Interviewer: How can a small helical binder cover exposed hydrophobic side chains while accommodating the charges around them? That is the problem at this site on a CBS domain-containing protein from Gammaproteobacteria.

The target sequence is: MVDKSAVVRDCMSRKVVSFDVKDDVGDVVAVLLENKITGAPVLDDNRNVIGFISEQDCIKEMLNTAFYCDLTANAGDVMIKDVLTVDVDTSISELAEQLTTNKPKVYPVVEQGKLVGIISRSDVLQELYDASVRCHHLSDKKTAL

The starting 63-residue minibinder is: SMTPSEQFRAQALRALAEDDENLARRLLRWGLAYRKKHRETGEDPKELAERMWKEFLARLAAQ

Here is the predicted structure of the unmutated complex.
């Protein structure tokens, strides 16, 4: 246990669901439902993060396909391309400062551009709480001594 | 083929699903069921979607 701020690497999930640009939206939706997740990064063949696809993107597309007879879409057609990623060595304090109402709830974590994990607002909040508990324990030890 | 009222209701449900994960998943399951049924029957996609959407809305209203 150290006093230093945790970095994203310490708090991120390493088991990350991801998709390819050519994955069918129906298959994407099935995977999101099975894993009970709201979205996932889309990768190229070199594991670079090139997009992010969410439940909301999929709902919009599936409703459009059904009522407007549009093309069957792939992940690349539905994903957002302006993906906000975080580096694995970013401090949790720094990431927490960036959290605003307009920022994503989930961030792909990259190391040299390659996907290595995923971190959520909940993960950040959990670490901030855990750091507070560590500070409280130090105070308790002083009192007990 | 959808009336303006039906389009408005679909958009309203989509917006509500942004803050209701259960509704979001129900909409996604509807989409999967529709795509499966279309693949299985080859029925006209607009007619199938209208029928299945009306059934979906009726189930929501029955709650």

Designer: All structures and binding effects here are computed, not measured. Each trial makes one replacement in the parent, the best binder so far.

Interviewer: Is the binder worse than the parent after p.Tyr34Phe?

Designer: No, it is predicted to bind about the same. The ring in helix 2 keeps touching target Ala66 and adds Leu71, so the hydroxyl seems dispensable in this parent.

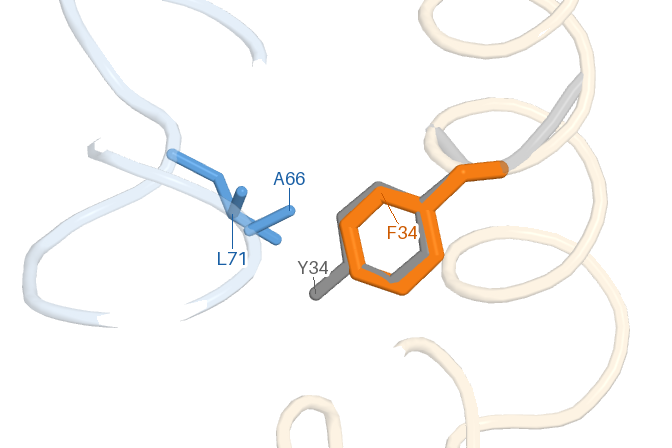
p.Tyr34Phe beside target Ala66 and Leu71, with the old side chain gray, the new one orange and target residues blue. The close-ups each come from a single predicted structure, whose polar contacts are dashed; the discussion ignores those that don't recur across predictions.

Interviewer: Does p.Glu55Gly do anything to binding?

Designer: Not really, it is modelled as neutral. Neither residue at this helix 3 position makes a lasting contact with the target.

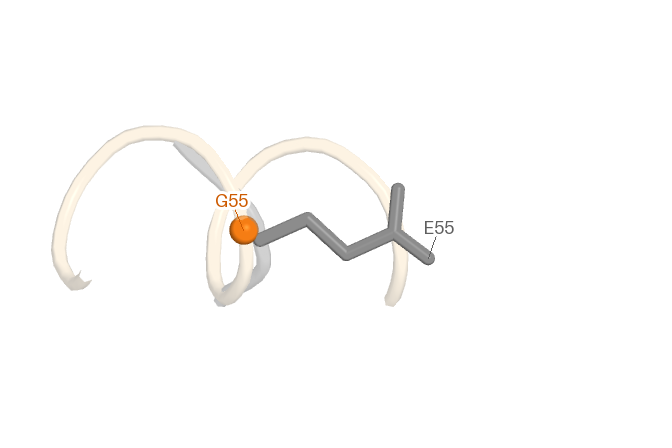
p.Glu55Gly, with no target residue near enough to draw.

Interviewer: Should we expect p.Leu32Ala to improve the binder?

Designer: No, expect a decline. Leucine in helix 2 covers target Gly26, Val29, Ala30 and Met62, whereas alanine reaches only Val29, probably leaving the patch underfilled. The binder also repositions, changing helix 1's contacts.

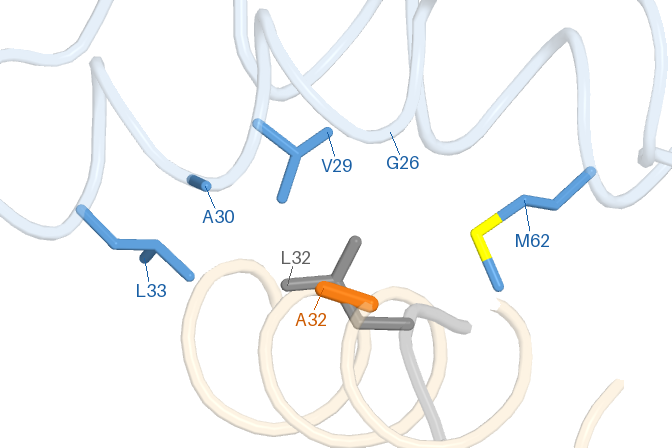
p.Leu32Ala with target Gly26, Val29, Ala30, Leu33 and Met62.

Interviewer: Is binding worse or better with p.Gly31Leu?

Designer: Worse, by prediction. Glycine in helix 2 grazes target Met62, and leucine rests against both Met62 and Leu71. However, the pose moves and binder Arg14 loses target Ile59 and Lys60. The contacts alone don't explain the decline.

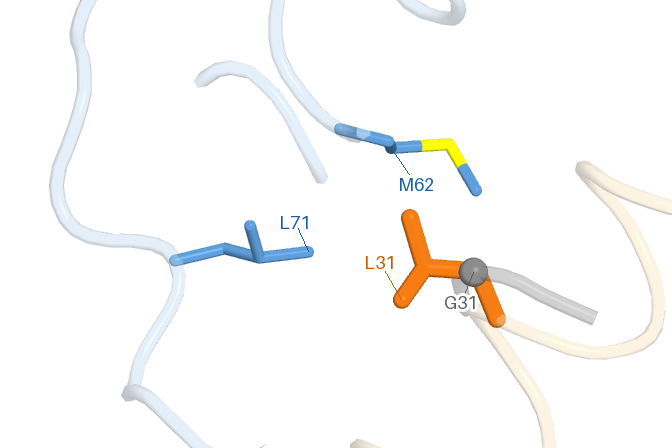
p.Gly31Leu beside target Met62 and Leu71.

Interviewer: With p.Ala24Gly, is binding tightened or loosened?

Designer: Loosened, by the look of the model. Alanine brushes target Glu55, Gln56 and Ile59, glycine only Ile59, and binder Ala17 loses its backbone hydrogen bond to Gln56. Glycine offers less surface and may destabilize helix 2.

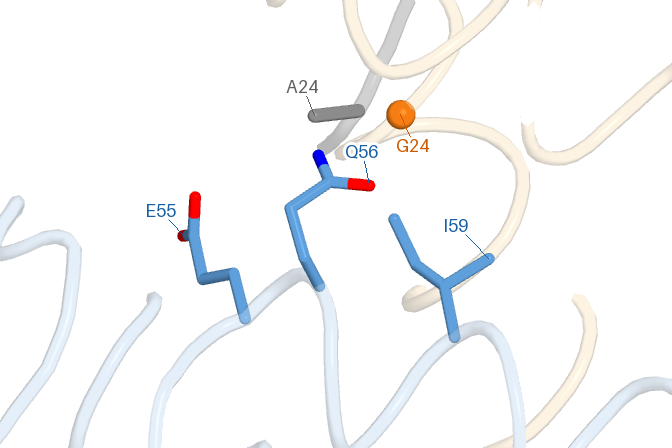
p.Ala24Gly with target Glu55, Gln56 and Ile59.

Interviewer: Does p.Leu27Ile make a worse binder than the parent?

Designer: No, predicted binding is about equal. This helix 2 position keeps target Ile59 and adds Leu63, so either hydrophobic shape seems to fit.

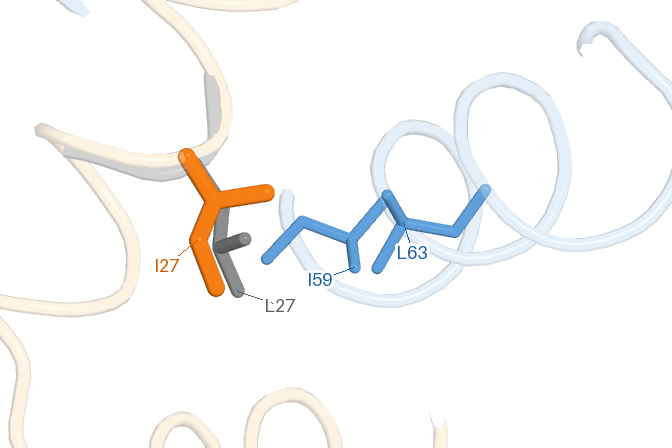
p.Leu27Ile beside target Ile59 and Leu63.

Interviewer: Does p.Leu32Trp affect binding at all?

Designer: Yes, it is predicted to weaken it. Tryptophan keeps target Gly26 but loses Val29, Ala30 and Met62 as the binder moves. Taken with the alanine result, this suggests a patch suited to a medium-sized hydrophobic side chain.

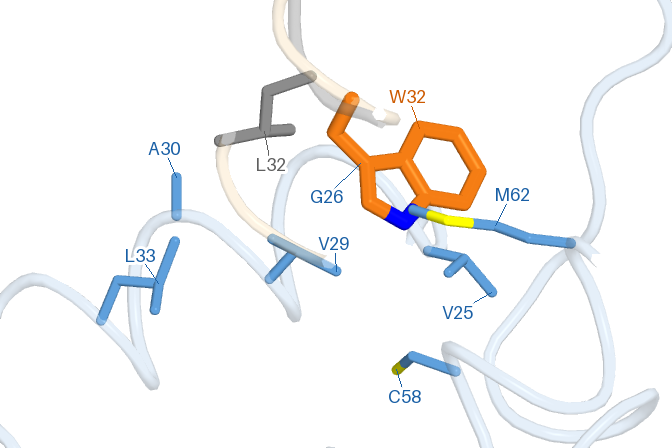
p.Leu32Trp with nearby target residues including Gly26, Val29, Ala30 and Met62.

Interviewer: If we introduce p.Pro45Leu, should the binder improve?

Designer: Yes, improvement is expected, and this becomes the parent. The helix 3 residue trades target Cys69 for Thr65, and binder Tyr34 gains a hydrogen bond to the backbone of target Met62, though some packing is lost elsewhere. Leucine's longer reach and more flexible backbone may help the helices settle.

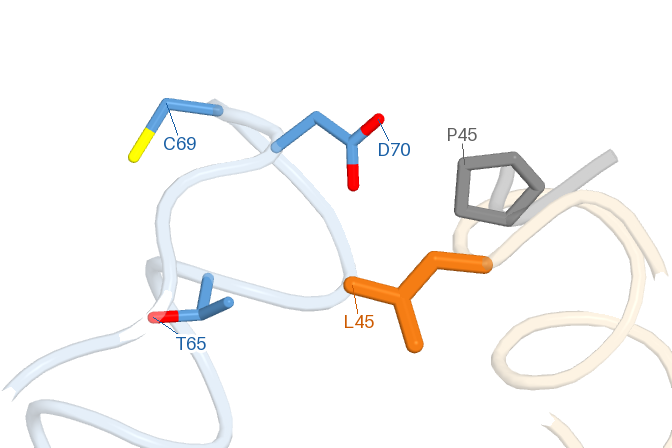
p.Pro45Leu with target Thr65, Cys69 and Asp70.

Interviewer: Is binding worse or better with p.Arg29Thr?

Designer: The prediction is worse. Arginine in helix 2 lies against target Leu33, which threonine hardly reaches. Arginine's long carbon stem probably supplies useful hydrophobic cover.

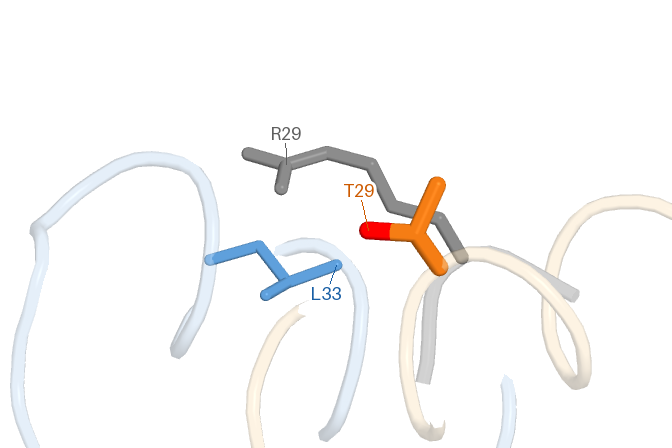
p.Arg29Thr beside target Leu33.

Interviewer: Does p.Trp30Phe tighten or loosen binding?

Designer: It appears to loosen it in the model. Tryptophan in helix 2 meets target Leu63 and Ala66, while phenylalanine holds no stable contact. The pose changes and binder Tyr34 loses its hydrogen bond, suggesting that the larger ring helps seat the helix.

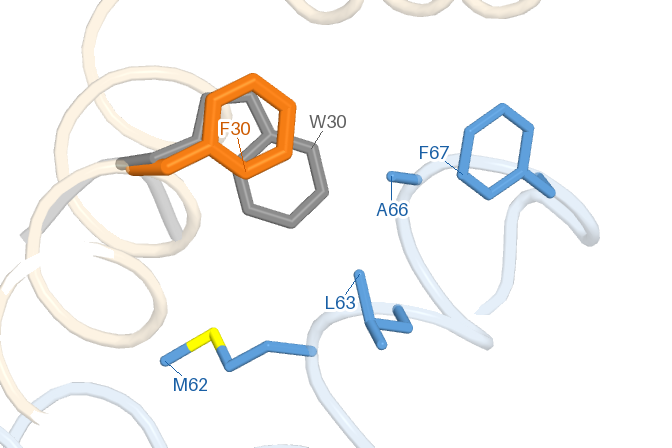
p.Trp30Phe with target Met62, Leu63, Ala66 and Phe67.

Interviewer: Is the binder worse than the parent after p.Gln11Glu?

Designer: Yes, it is predicted to bind worse. Glutamine in helix 1 only skims target Tyr68, and glutamate loses even that as the binder rearranges. The added charge may matter, but the contacts give no clear cause.

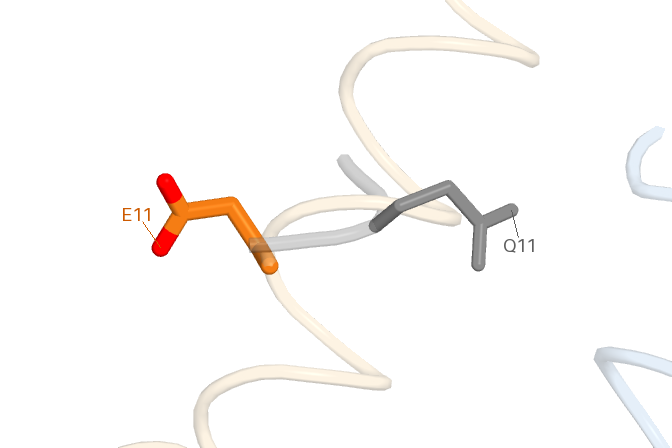
p.Gln11Glu, with the old binder laid onto the new pose and no target residue near enough to draw.

Interviewer: Does p.Arg14Lys do anything to binding?

Designer: Yes, modelled binding weakens. Both helix 1 residues contact target Ile59, Lys60 and Leu63. Binder Trp30 loses target Leu63, but other contacts form, so the reason is unclear.

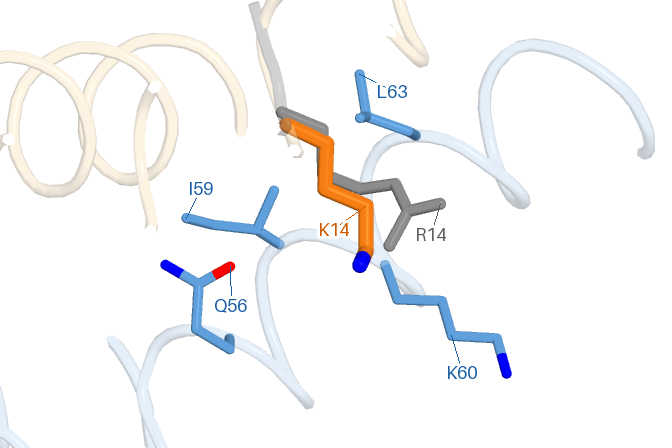
p.Arg14Lys with target Gln56, Ile59, Lys60 and Leu63.

Interviewer: Should we expect improvement from p.Ala24Met?

Designer: Yes, a gain is expected, so this is the new parent, retaining Leu45. Methionine sits against target Gln56 and Ile59, which alanine only brushed. Since glycine fared worse, filling this space probably helps. The pose also shifts: binder Pro4 and Ser5 take over target Phe67 from Met2, and binder Phe8 reaches target Met62.

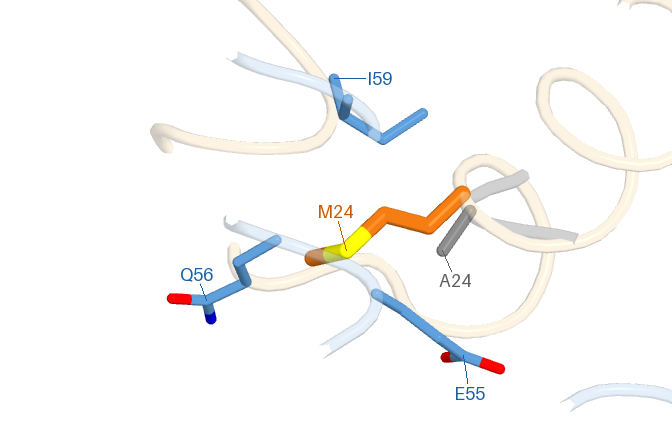
p.Ala24Met with target Glu55, Gln56 and Ile59.

Interviewer: Is binding worse or better with p.Gly31Trp?

Designer: Neither, it is predicted to be essentially unchanged. Glycine grazes target Met62 and Leu71, while tryptophan engages both, plus Gly26 and Val29. Binder Leu28, Trp30 and Arg35 give up contacts, perhaps cancelling the gain. As with leucine in the earlier parent, bulk here brings no advantage.

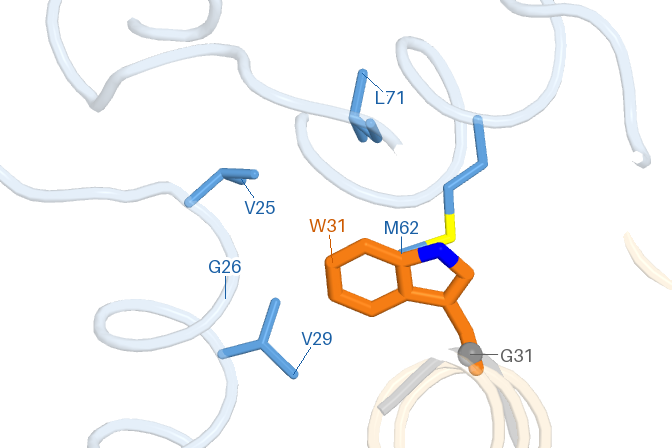
p.Gly31Trp with target Val25, Gly26, Val29, Met62 and Leu71.

Interviewer: With p.Asp19Thr, is binding tightened or loosened?

Designer: Loosened, going by the prediction. This loop aspartate forms a salt bridge with target Lys105, whereas uncharged threonine just brushes Gln56. Losing the charge pair is a likely cause, although binder Glu50 also loses its hydrogen bond to target Tyr68.

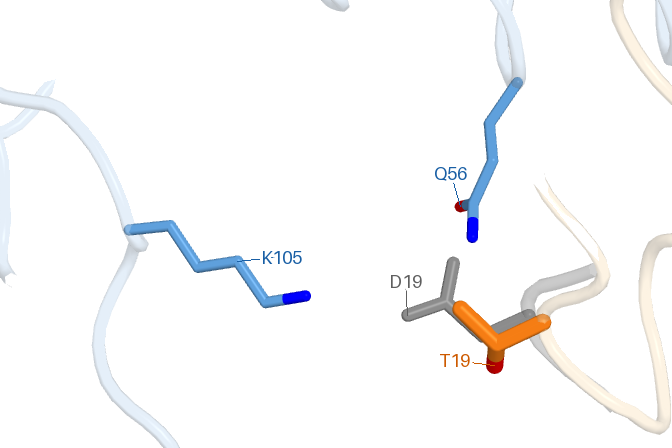
p.Asp19Thr with target Gln56 and Lys105.

Interviewer: Does p.Lys37Arg leave the binder worse than the parent?

Designer: No, computed binding is much the same. This helix 2 position stays positive, and neither side chain consistently touches the target.

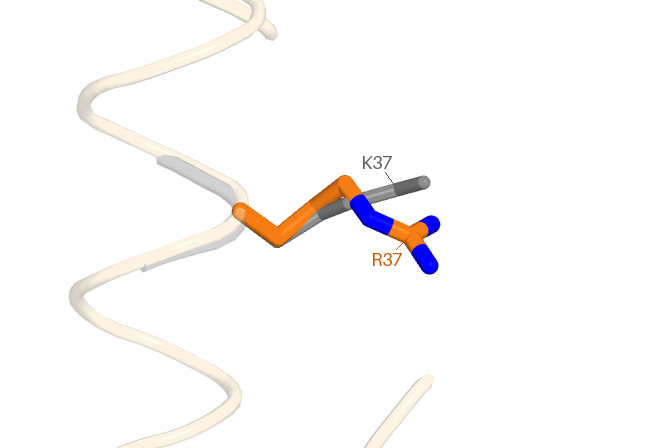
p.Lys37Arg, with no target residue near enough to draw.

Interviewer: Does p.Arg35Glu affect binding at all?

Designer: Yes, it is predicted to weaken it. Arginine in helix 2 forms a salt bridge with target Asp24, lies along Gly26, Asp70 and Leu71, and hydrogen bonds to Leu71's backbone. Glutamate loses all this and merely grazes Tyr68. A negative charge probably suits this acidic neighbourhood poorly.

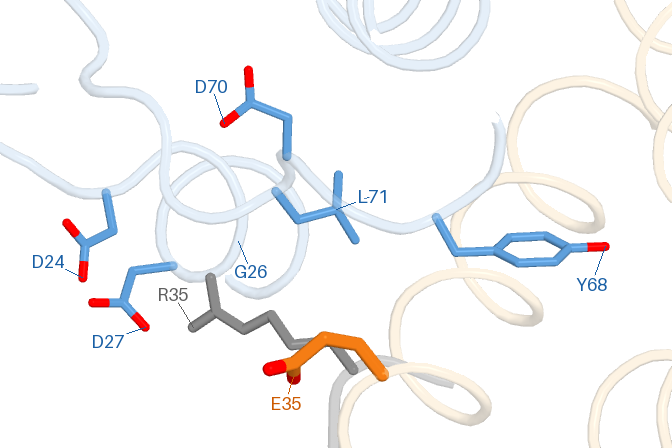
p.Arg35Glu with target Asp24, Gly26, Asp27, Tyr68, Asp70 and Leu71.

Interviewer: Which design is best overall?

Designer: The one carrying p.Pro45Leu and p.Ala24Met. It is predicted to bind far better than the start, with a confidently modelled interface.

Its sequence is: SMTPSEQFRAQALRALAEDDENLMRRLLRWGLAYRKKHRETGEDLKELAERMWKEFLARLAAQ

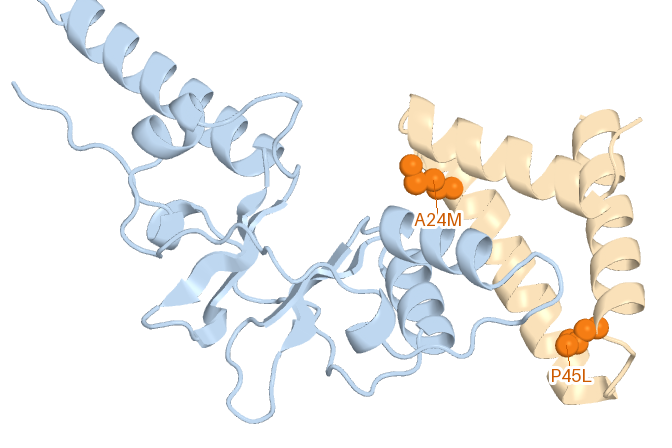
The final complex, with the target pale blue, the binder pale orange and side chains that differ from the start as orange spheres.

Interviewer: What does this target want from a binder?

Designer: The predictions favor hydrophobic cover of the right size, much of it from helix 2: methionine at binder position 24 against target Gln56 and Ile59, leucine or isoleucine at 27, tryptophan at 30 against Met62 and Phe67, and leucine at 32 over Gly26, Val29 and Ala30. Binder Leu28 also lies in this core, and helices 1 and 3 flank target Phe67. Leucine is favored over proline at 45, although it has no steady target contact in the final pose.

Around the edge, they favor binder Asp19 opposite target Lys105, binder Arg35 opposite target Asp24, and the long stem of binder Arg29 over target Leu33. They argue against shrinking binder positions 24, 29, 30 or 32, oversizing 32, adding bulk at 31, removing or reversing those paired charges, and assuming that similar side chains at 11 or 14 are interchangeable.